The binder covers a helical face of Csm2, a CRISPR system protein from Chloroflexota. This surface combines a cluster of arginines, a patch of aromatic and other nonpolar side chains, and an acidic stretch. The 66-residue minibinder meets it with its second and third helices and the loop between them.

Target sequence: MGAVIRKRKINKGGRMSTVKEIMNADSSGKEMVTFSDAKGKELARDLKRSQIRNIFAEARKIESEWGMSSSAAMRSLNMLKPKLAYQAKRHKEVEPLRLVLVEAIDEVGNAKTEGEREQKFQRFMDLFESILAYHRFHGGN

Starting binder: MEEILRSMTPDELKELEEELDDFFFEALDSFPKGSDPGSEDLFRAAFSIRRFRRAVLRIYVEKVKE

Predicted structure:
Amino acid sequence: MGAVIRKRKINKGGRMSTVKEIMNADSSGKEMVTFSDAKGKELARDLKRSQIRNIFAEARKIESEWGMSSSAAMRSLNMLKPKLAYQAKRHKEVEPLRLVLVEAIDEVGNAKTEGEREQKFQRFMDLFESILAYHRFHGGN
Amino acid sequence: MEEILRSMTPDELKELEEELDDFFFEALDSFPKGSDPGSEDLFRAAFSIRRFRRAVLRIYVEKVKE
Repeated sequence: MGAVIRKRKINKGGRMSTVKEIMNADSSGKEMVTFSDAKGKELARDLKRSQIRNIFAEARKIESEWGMSSSAAMRSLNMLKPKLAYQAKRHKEVEPLRLVLVEAIDEVGNAKTEGEREQKFQRFMDLFESILAYHRFHGGN
Repeated sequence: MEEILRSMTPDELKELEEELDDFFFEALDSFPKGSDPGSEDLFRAAFSIRRFRRAVLRIYVEKVKE
């Protein structure tokens, strides 16, 4: 009888939602907006408009491919991770964006069914678009 | 609304999708710096453009898959 409940109850209240929670739960989109507002403000300090839009263009291309072949699009989405690592190594201001996107991509890949995967991919696109908008709102160049 | 989209060729639909991206970025660029329009207004605008673009993309895929 060694399988005791090892889970600590973490019930601190008031914390910012994680990317995982936004990808898997946030039915109203309220947590996504709050997160994106804060992240967009953080990114606006050093990340340039052209940098975030170039990365977004890659995601948009994947979205366009999804309807034709979700398996090929998912492969392309996974390959975005090493591209982001390379860009973040060259440009430190990309790193906070990379961390968000990689976590969201992992949640898309963790989906159990094709329907769930498509839903999570759209959630990834929603999150990225929200961050892009708040980056501009907060003065991102 | 869908009637118009379904009357378009795949090439026309792809061009429209790209124009909607340009429009989205132009809207973002036209937003006054330092203004506080409220997150709801920005969210509603981005959400509307995104929904329309998704509809365009969905119909495009339907046409190319026959």

All structures and changes in binding described here come from computation, not experiment. Each variant makes one or more swaps in the parent, the best binder so far, and is compared with it.

## Variant 1: F25Y, R54M, L57I

Combining F25Y in helix 2 with R54M and L57I in helix 3 is computed to be unfavorable. In the parent, F25 lies against target R53, F56 and L132, R54 bonds to target Q122 and D126, and L57 touches target E63 and S64. Methionine cannot keep the salt bridge to D126, a plausible cost, but the variant cannot be placed reliably on the target.

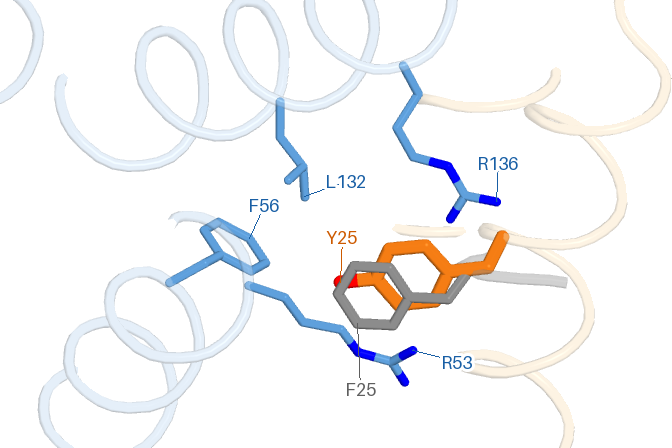
F25Y, with the old side chain in gray, the new one in orange, and target R53, F56, L132 and R136 in blue. These views use one predicted model apiece and draw its polar contacts as dashes; some don't hold up in repeat predictions, and the text doesn't count them.

## Variant 2: D29Y, L57Y, V61N

With D29Y in helix 2 and L57Y and V61N in helix 3, the binder ranks worse. Its new contacts are uncertain. Tyrosine removes the charge that pairs D29 with target R49, R53 and R136, while asparagine puts a polar group where V61 meets target G67 and M68. Either could contribute.

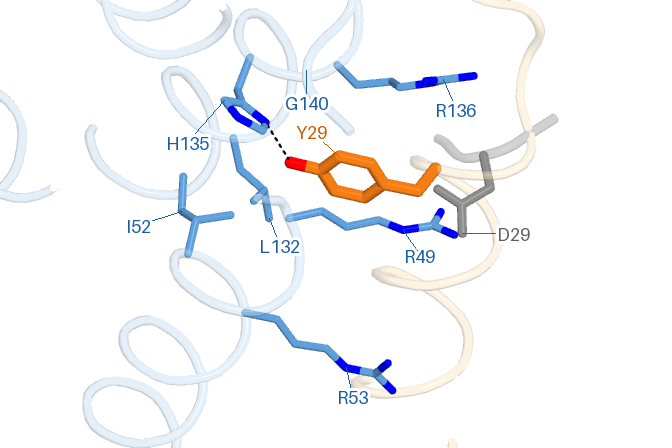
D29Y among target residues including R49, R53 and R136.

## Variant 3: L28A, D29E, L42F, R53W

Predicted affinity decreases with L28A and D29E in helix 2 plus L42F and R53W in helix 3. Both leucines originally touch target A133, and binder R53 pairs with target E63 and E129. The swaps alter shape and charge together, and without a dependable model of the complex the cause stays open.

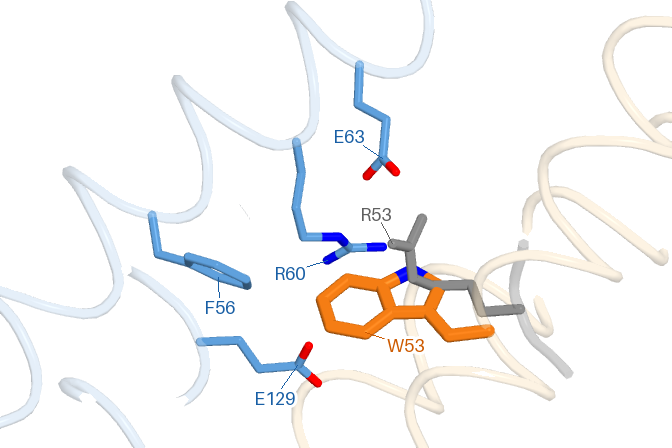
Binder R53W beside target F56, R60, E63 and E129.

## Variant 4: V61L

V61L, late in helix 3, ranks about level with the parent and is not kept. Valine touches target G67 and M68, whereas leucine retains only G67, and binder K65 loses its hydrogen bond to that glycine's backbone. The position appears to accept either aliphatic side chain.

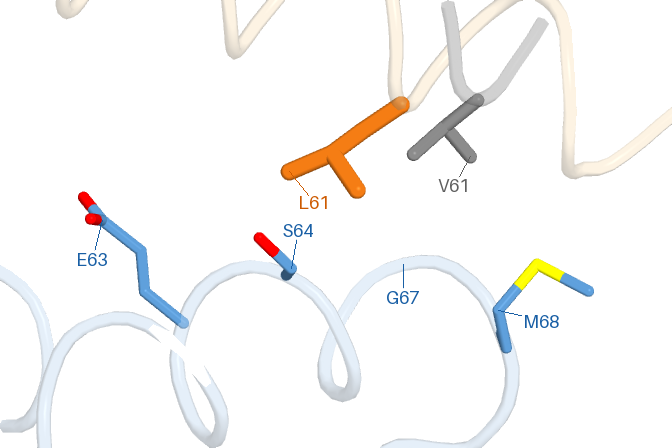
V61L near target E63, S64, G67 and M68.

## Variant 5: F25Y, D29S, F31H, K33E

F25Y and D29S in helix 2, joined by F31H and K33E in the loop, come out behind in the prediction. No trustworthy arrangement emerges. K33E should relieve repulsion from target R136, but losing the D29 salt bridges, or making the F31 contact with target F137 more polar, may outweigh that.

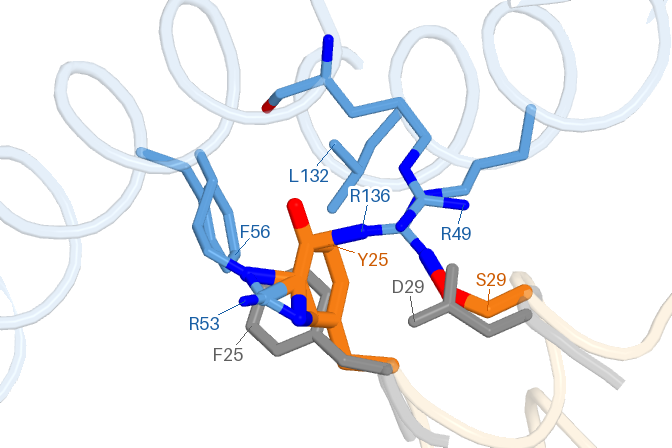
F25Y and D29S with target R49, R53, F56, L132 and R136.

## Variant 6: R53W

On its own, R53W in helix 3 leaves predicted affinity essentially unchanged, so the parent stays. Tryptophan gives up salt bridges to target E63 and E129 but still rests on target R60, now without a like charge. Binder F47 and R54 also gain contacts with target E129, so the losses and gains may cancel.

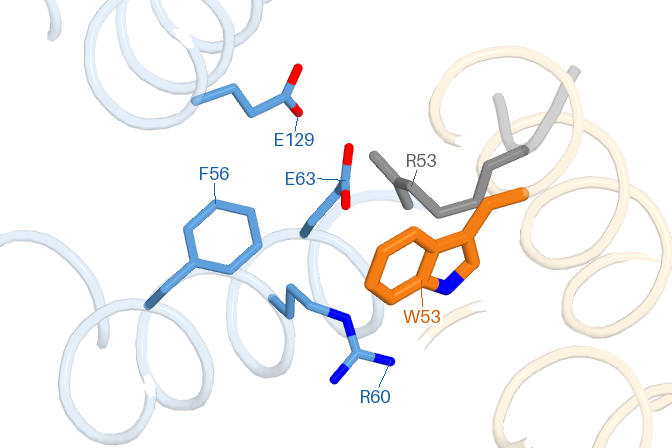
The binder swap R53W with target F56, R60, E63 and E129.

## Variant 7: K14H, R50M, R53W, R54G

A binder carrying K14H in helix 2 and R50M, R53W and R54G in helix 3 is predicted to bind more weakly. Its placement is unresolved. K14 only grazes target S64 in the parent, but the arginines supply the salt bridges to target E63, D126 and E129. Removing them all probably leaves these acids without partners, and glycine may also destabilize the helix.

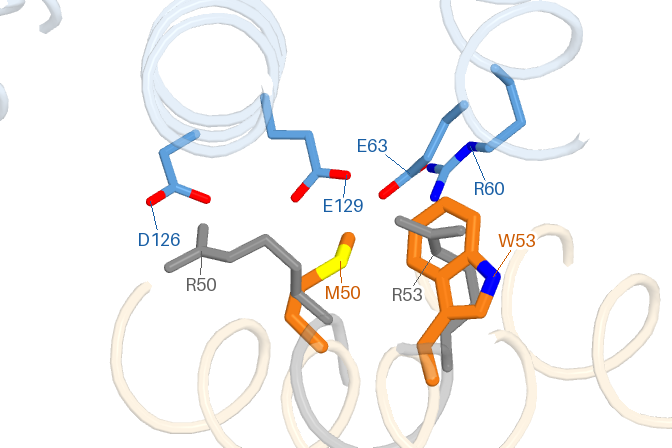
R50M and R53W, laid onto the parent's pose, near target R60, E63, D126 and E129.

## Variant 8: F24L, L28N, R54I

F24L and L28N in helix 2, together with R54I in helix 3, rank worse. F24 makes only marginal contact in the parent. Likelier costs are a polar asparagine facing target A133 and an isoleucine unable to pair with target D126, although the modelled complex is too uncertain to confirm either.

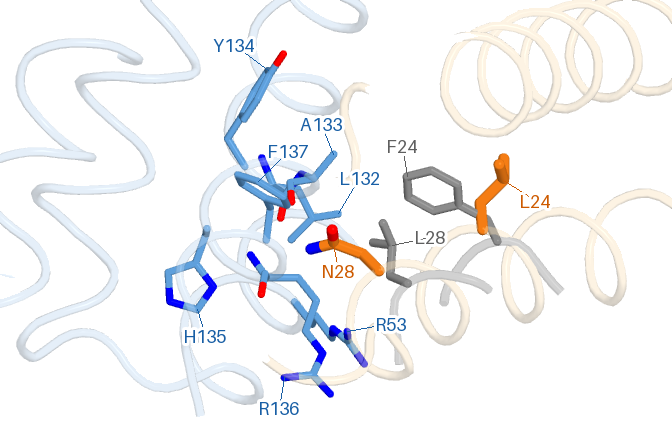
L28N and F24L, superimposed on the parent's pose, near target L132, A133, R136 and F137.

## Variant 9: D21E, F25M, L42I

D21E and F25M in helix 2 with L42I in helix 3 are computed to be roughly neutral and are not adopted. Methionine keeps the phenylalanine's contacts with target R53, F56 and L132, suggesting that a ring is dispensable here. E21 still touches target R60 but loses the salt bridge, and I42 no longer reaches target A133.

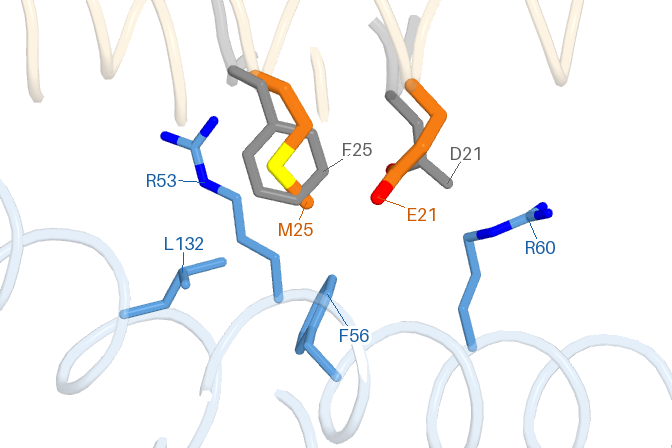
F25M and D21E against target R53, F56, R60 and L132.

## Variant 10: F25H, S39K, F43L

With F25H in helix 2 and S39K and F43L in helix 3, predicted affinity increases greatly, and this variant becomes the parent. S39 scarcely reaches target Y134, whereas the longer lysine lies along target F137 and hydrogen-bonds to its backbone. Position 43 trades target V33 for Y134 and F137. H25 keeps target R53 and F56, adding a backbone hydrogen bond with the former, while binder F24 takes over target L132. Fuller coverage of the aromatic patch is a likely explanation, though no swap is isolated.

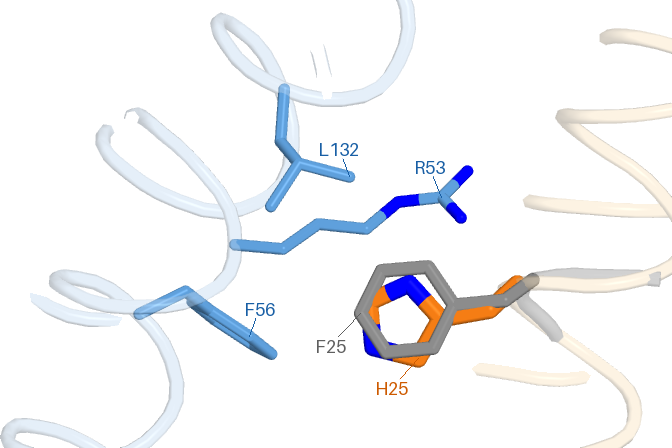
F25H beside target R53, F56 and L132.

## Variant 11: F31M

The loop variant F31M is predicted to bind more tightly and is carried forward. Methionine preserves the packing against target R136 and F137, and the residue gains a backbone hydrogen bond with R136. Its flexibility may let the loop settle more comfortably, even though binder D29 loses its salt bridge to that arginine and H25 loses its backbone hydrogen bond.

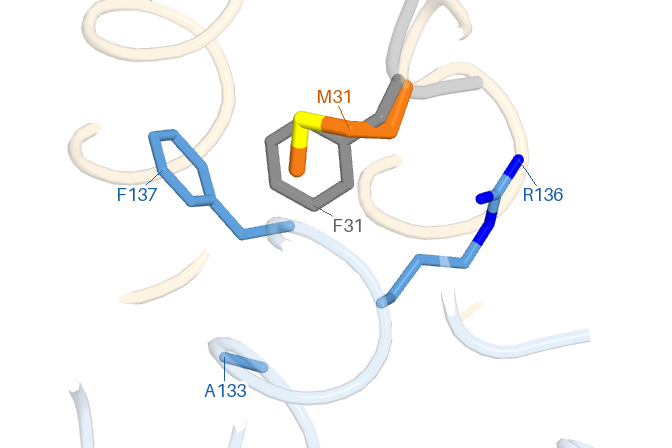
F31M with target A133, R136 and F137.

## Variant 12: L28M, M31F, R50H

L28M in helix 2, the loop reversion M31F and R50H in helix 3 together rank far worse. Positions 28 and 31 both lose backbone hydrogen bonds with target R136. H50 touches target F56 and E129 but lacks the arginine's salt bridge to E129 and hydrogen bonds to target D126 and S130. Polar anchoring thus seems to weaken at both sites.

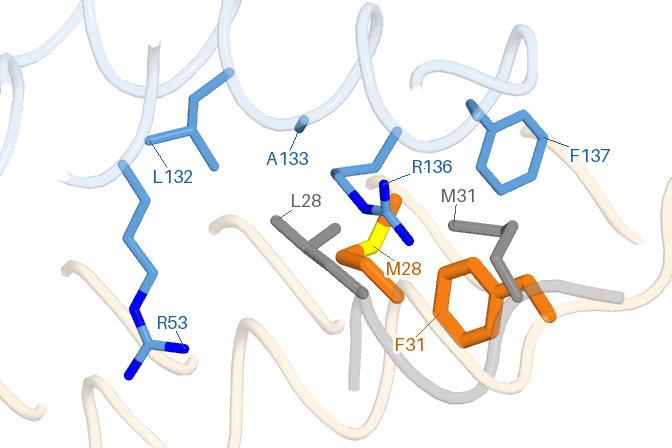
L28M and M31F near target L132, A133, R136 and F137.

## Variant 13: P32E

The loop swap P32E is computed to be unfavorable. Proline has no stable target contact, and glutamate adds a salt bridge to target R136, yet binder L28 and M31 lose their backbone hydrogen bonds with that residue. In this parent, proline may help hold a useful loop shape.

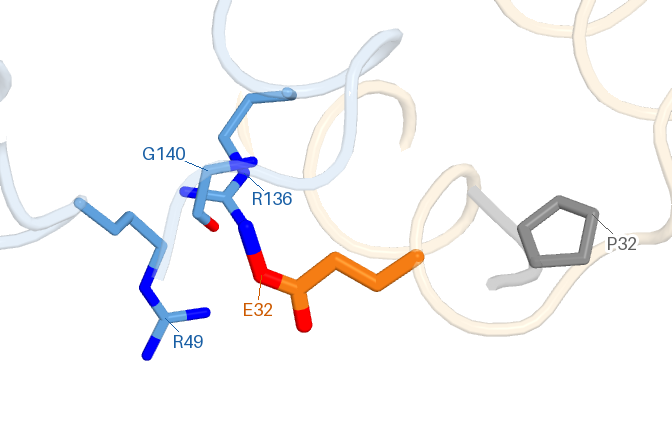
P32E beside target R49, R136 and G140.

## Variant 14: P32E, E40R, L57Y, V61L

P32E combined with E40R, L57Y and V61L in helix 3 comes out ahead in the prediction, and all four swaps enter the parent. Y57 keeps leucine's contact with target E63, hydrogen-bonds to its backbone and reaches target Q122. Position 61 moves from target G67 to E118, R40 touches target F137 as the glutamate did, and E32 only brushes target R136. Tyrosine's added contacts may help, but L57Y also occurs in the unfavorable variant 2, so the gain can be assigned only to the combination.

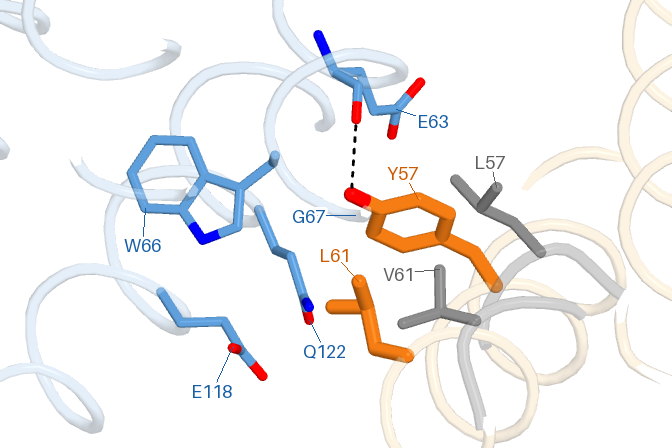
L57Y and V61L with target E63, W66, G67, E118 and Q122.

## Variant 15: D21E, D29N, K39H, K65V

Predicted affinity decreases sharply with D21E and D29N in helix 2 and K39H and K65V in helix 3. The binder shifts, and salt bridges disappear between position 21 and target R60, position 29 and target R49 and R53, and position 65 and target E118. H39 hydrogen-bonds to target Y134 instead of the F137 backbone. The widespread loss of charge pairing probably outweighs the new contacts.

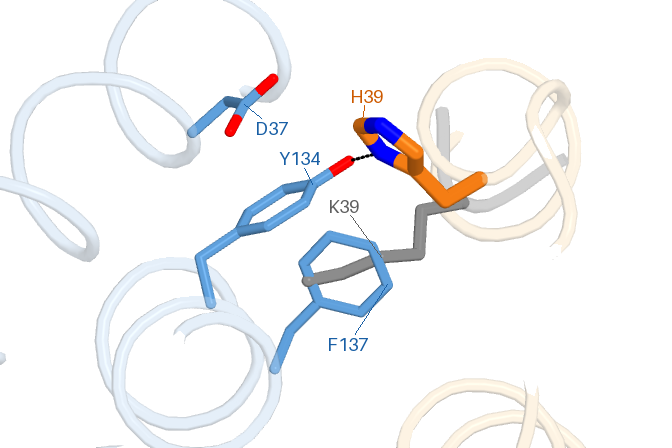
K39H near target D37, Y134 and F137, with the parent laid onto the new pose.

## Variant 16: K14Y, E17R, M31R

K14Y and E17R in helix 2 with M31R in the loop come out far behind in the prediction. In the parent, K14 hydrogen-bonds to target S64, E17 pairs with target R60, and M31 lies against target R136. Both new arginines would therefore face positive charges, although repulsion remains a guess because no reliable binding geometry is found.

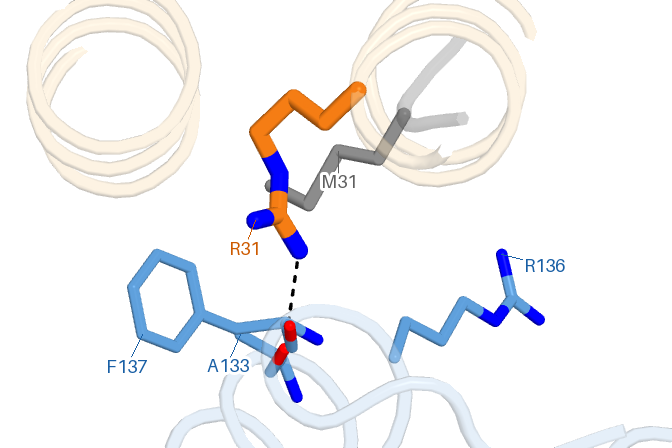
M31R with target A133, R136 and F137.

## Variant 17: M31I, R40M, V64R

The variant with M31I in the loop and R40M and V64R in helix 3 is predicted to bind more weakly. Isoleucine only skims target R136 and F137 and loses the backbone hydrogen bond, perhaps because its branched shape fits less well than methionine. M40 retains target F137 and position 64 moves from target G67 to M68, but these swaps may also contribute.

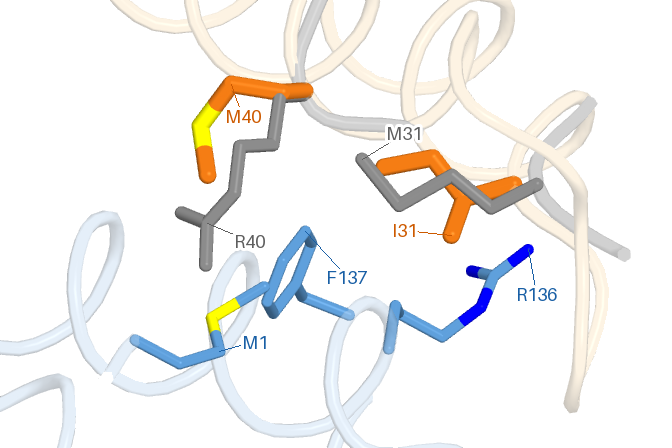
M31I and R40M near target M1, R136 and F137.

## Variant 18: D21E, R54K, V64I

D21E in helix 2 with R54K and V64I in helix 3 is computed to be strongly unfavorable. E21 still pairs with target R60 and K54 with target E63, D126 and E129, while I64 has a looser contact with target G67. Binder L28 loses its backbone hydrogen bond and Y57 its contact with target Q122, but other contacts form. These changes do not explain so large a drop.

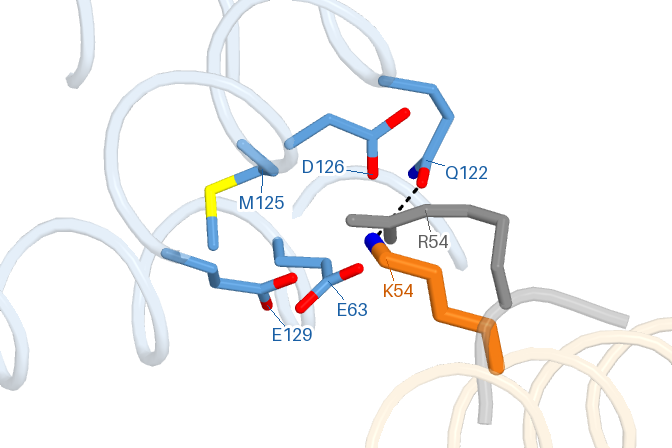
R54K among target E63, Q122, M125, D126 and E129.

## Variant 19: K65R

K65R, at the end of helix 3, ranks about the same as the parent and is not retained. Both side chains form a salt bridge with target E118, suggesting that either positive group serves.

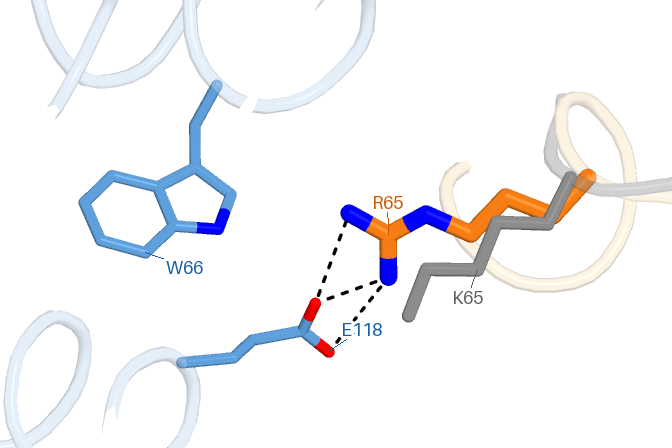
K65R beside target W66 and E118.

## What the predictions favor

The best design is variant 14, which ranks far better than the start and has a confidently predicted interface. It carries F25H, F31M, P32E, S39K, E40R, F43L, L57Y and V61L.

Final binder: MEEILRSMTPDELKELEEELDDFFHEALDSMEKGSDPGKRDLLRAAFSIRRFRRAVYRIYLEKVKE

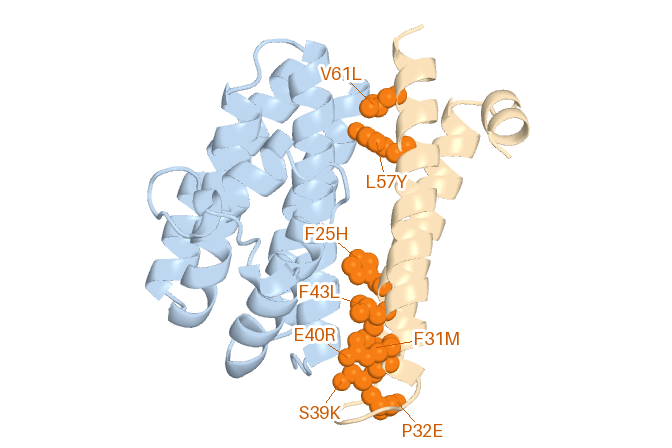
The final complex, with the target in pale blue, the binder in pale orange, and side chains that differ from the start as orange spheres.

The predictions favor close coverage of the target's A133, Y134, R136 and F137. Binder L28, L43 and F47 supply nonpolar packing, while the long, unbranched M31 and K39 combine packing with hydrogen bonds involving the backbone. Methionine at 31 is the only improvement isolated by a single swap. Nearby, target F56 accepts histidine, phenylalanine or methionine at binder position 25.

They also favor matching the target's charges. On helix 2, acidic E17 and D21 face target R60, and D29 faces target R49 and R53. On helix 3, R50 and R54 engage the acidic stretch of target E63, D126 and E129, with Y57 packing and hydrogen-bonding alongside. Lysine or arginine at 65 pairs with target E118, while binder position 53 tolerates tryptophan, at least in the starting design.

The changes to avoid, inferred mostly from combined swaps, are neutralizing D29, replacing L28, R50 or R54, and putting arginine at 17 or 31, opposite the target's own arginines. An added or preserved salt bridge is not enough by itself: the predictions favor designs that pair charges while also keeping the backbone hydrogen bonds around target R136.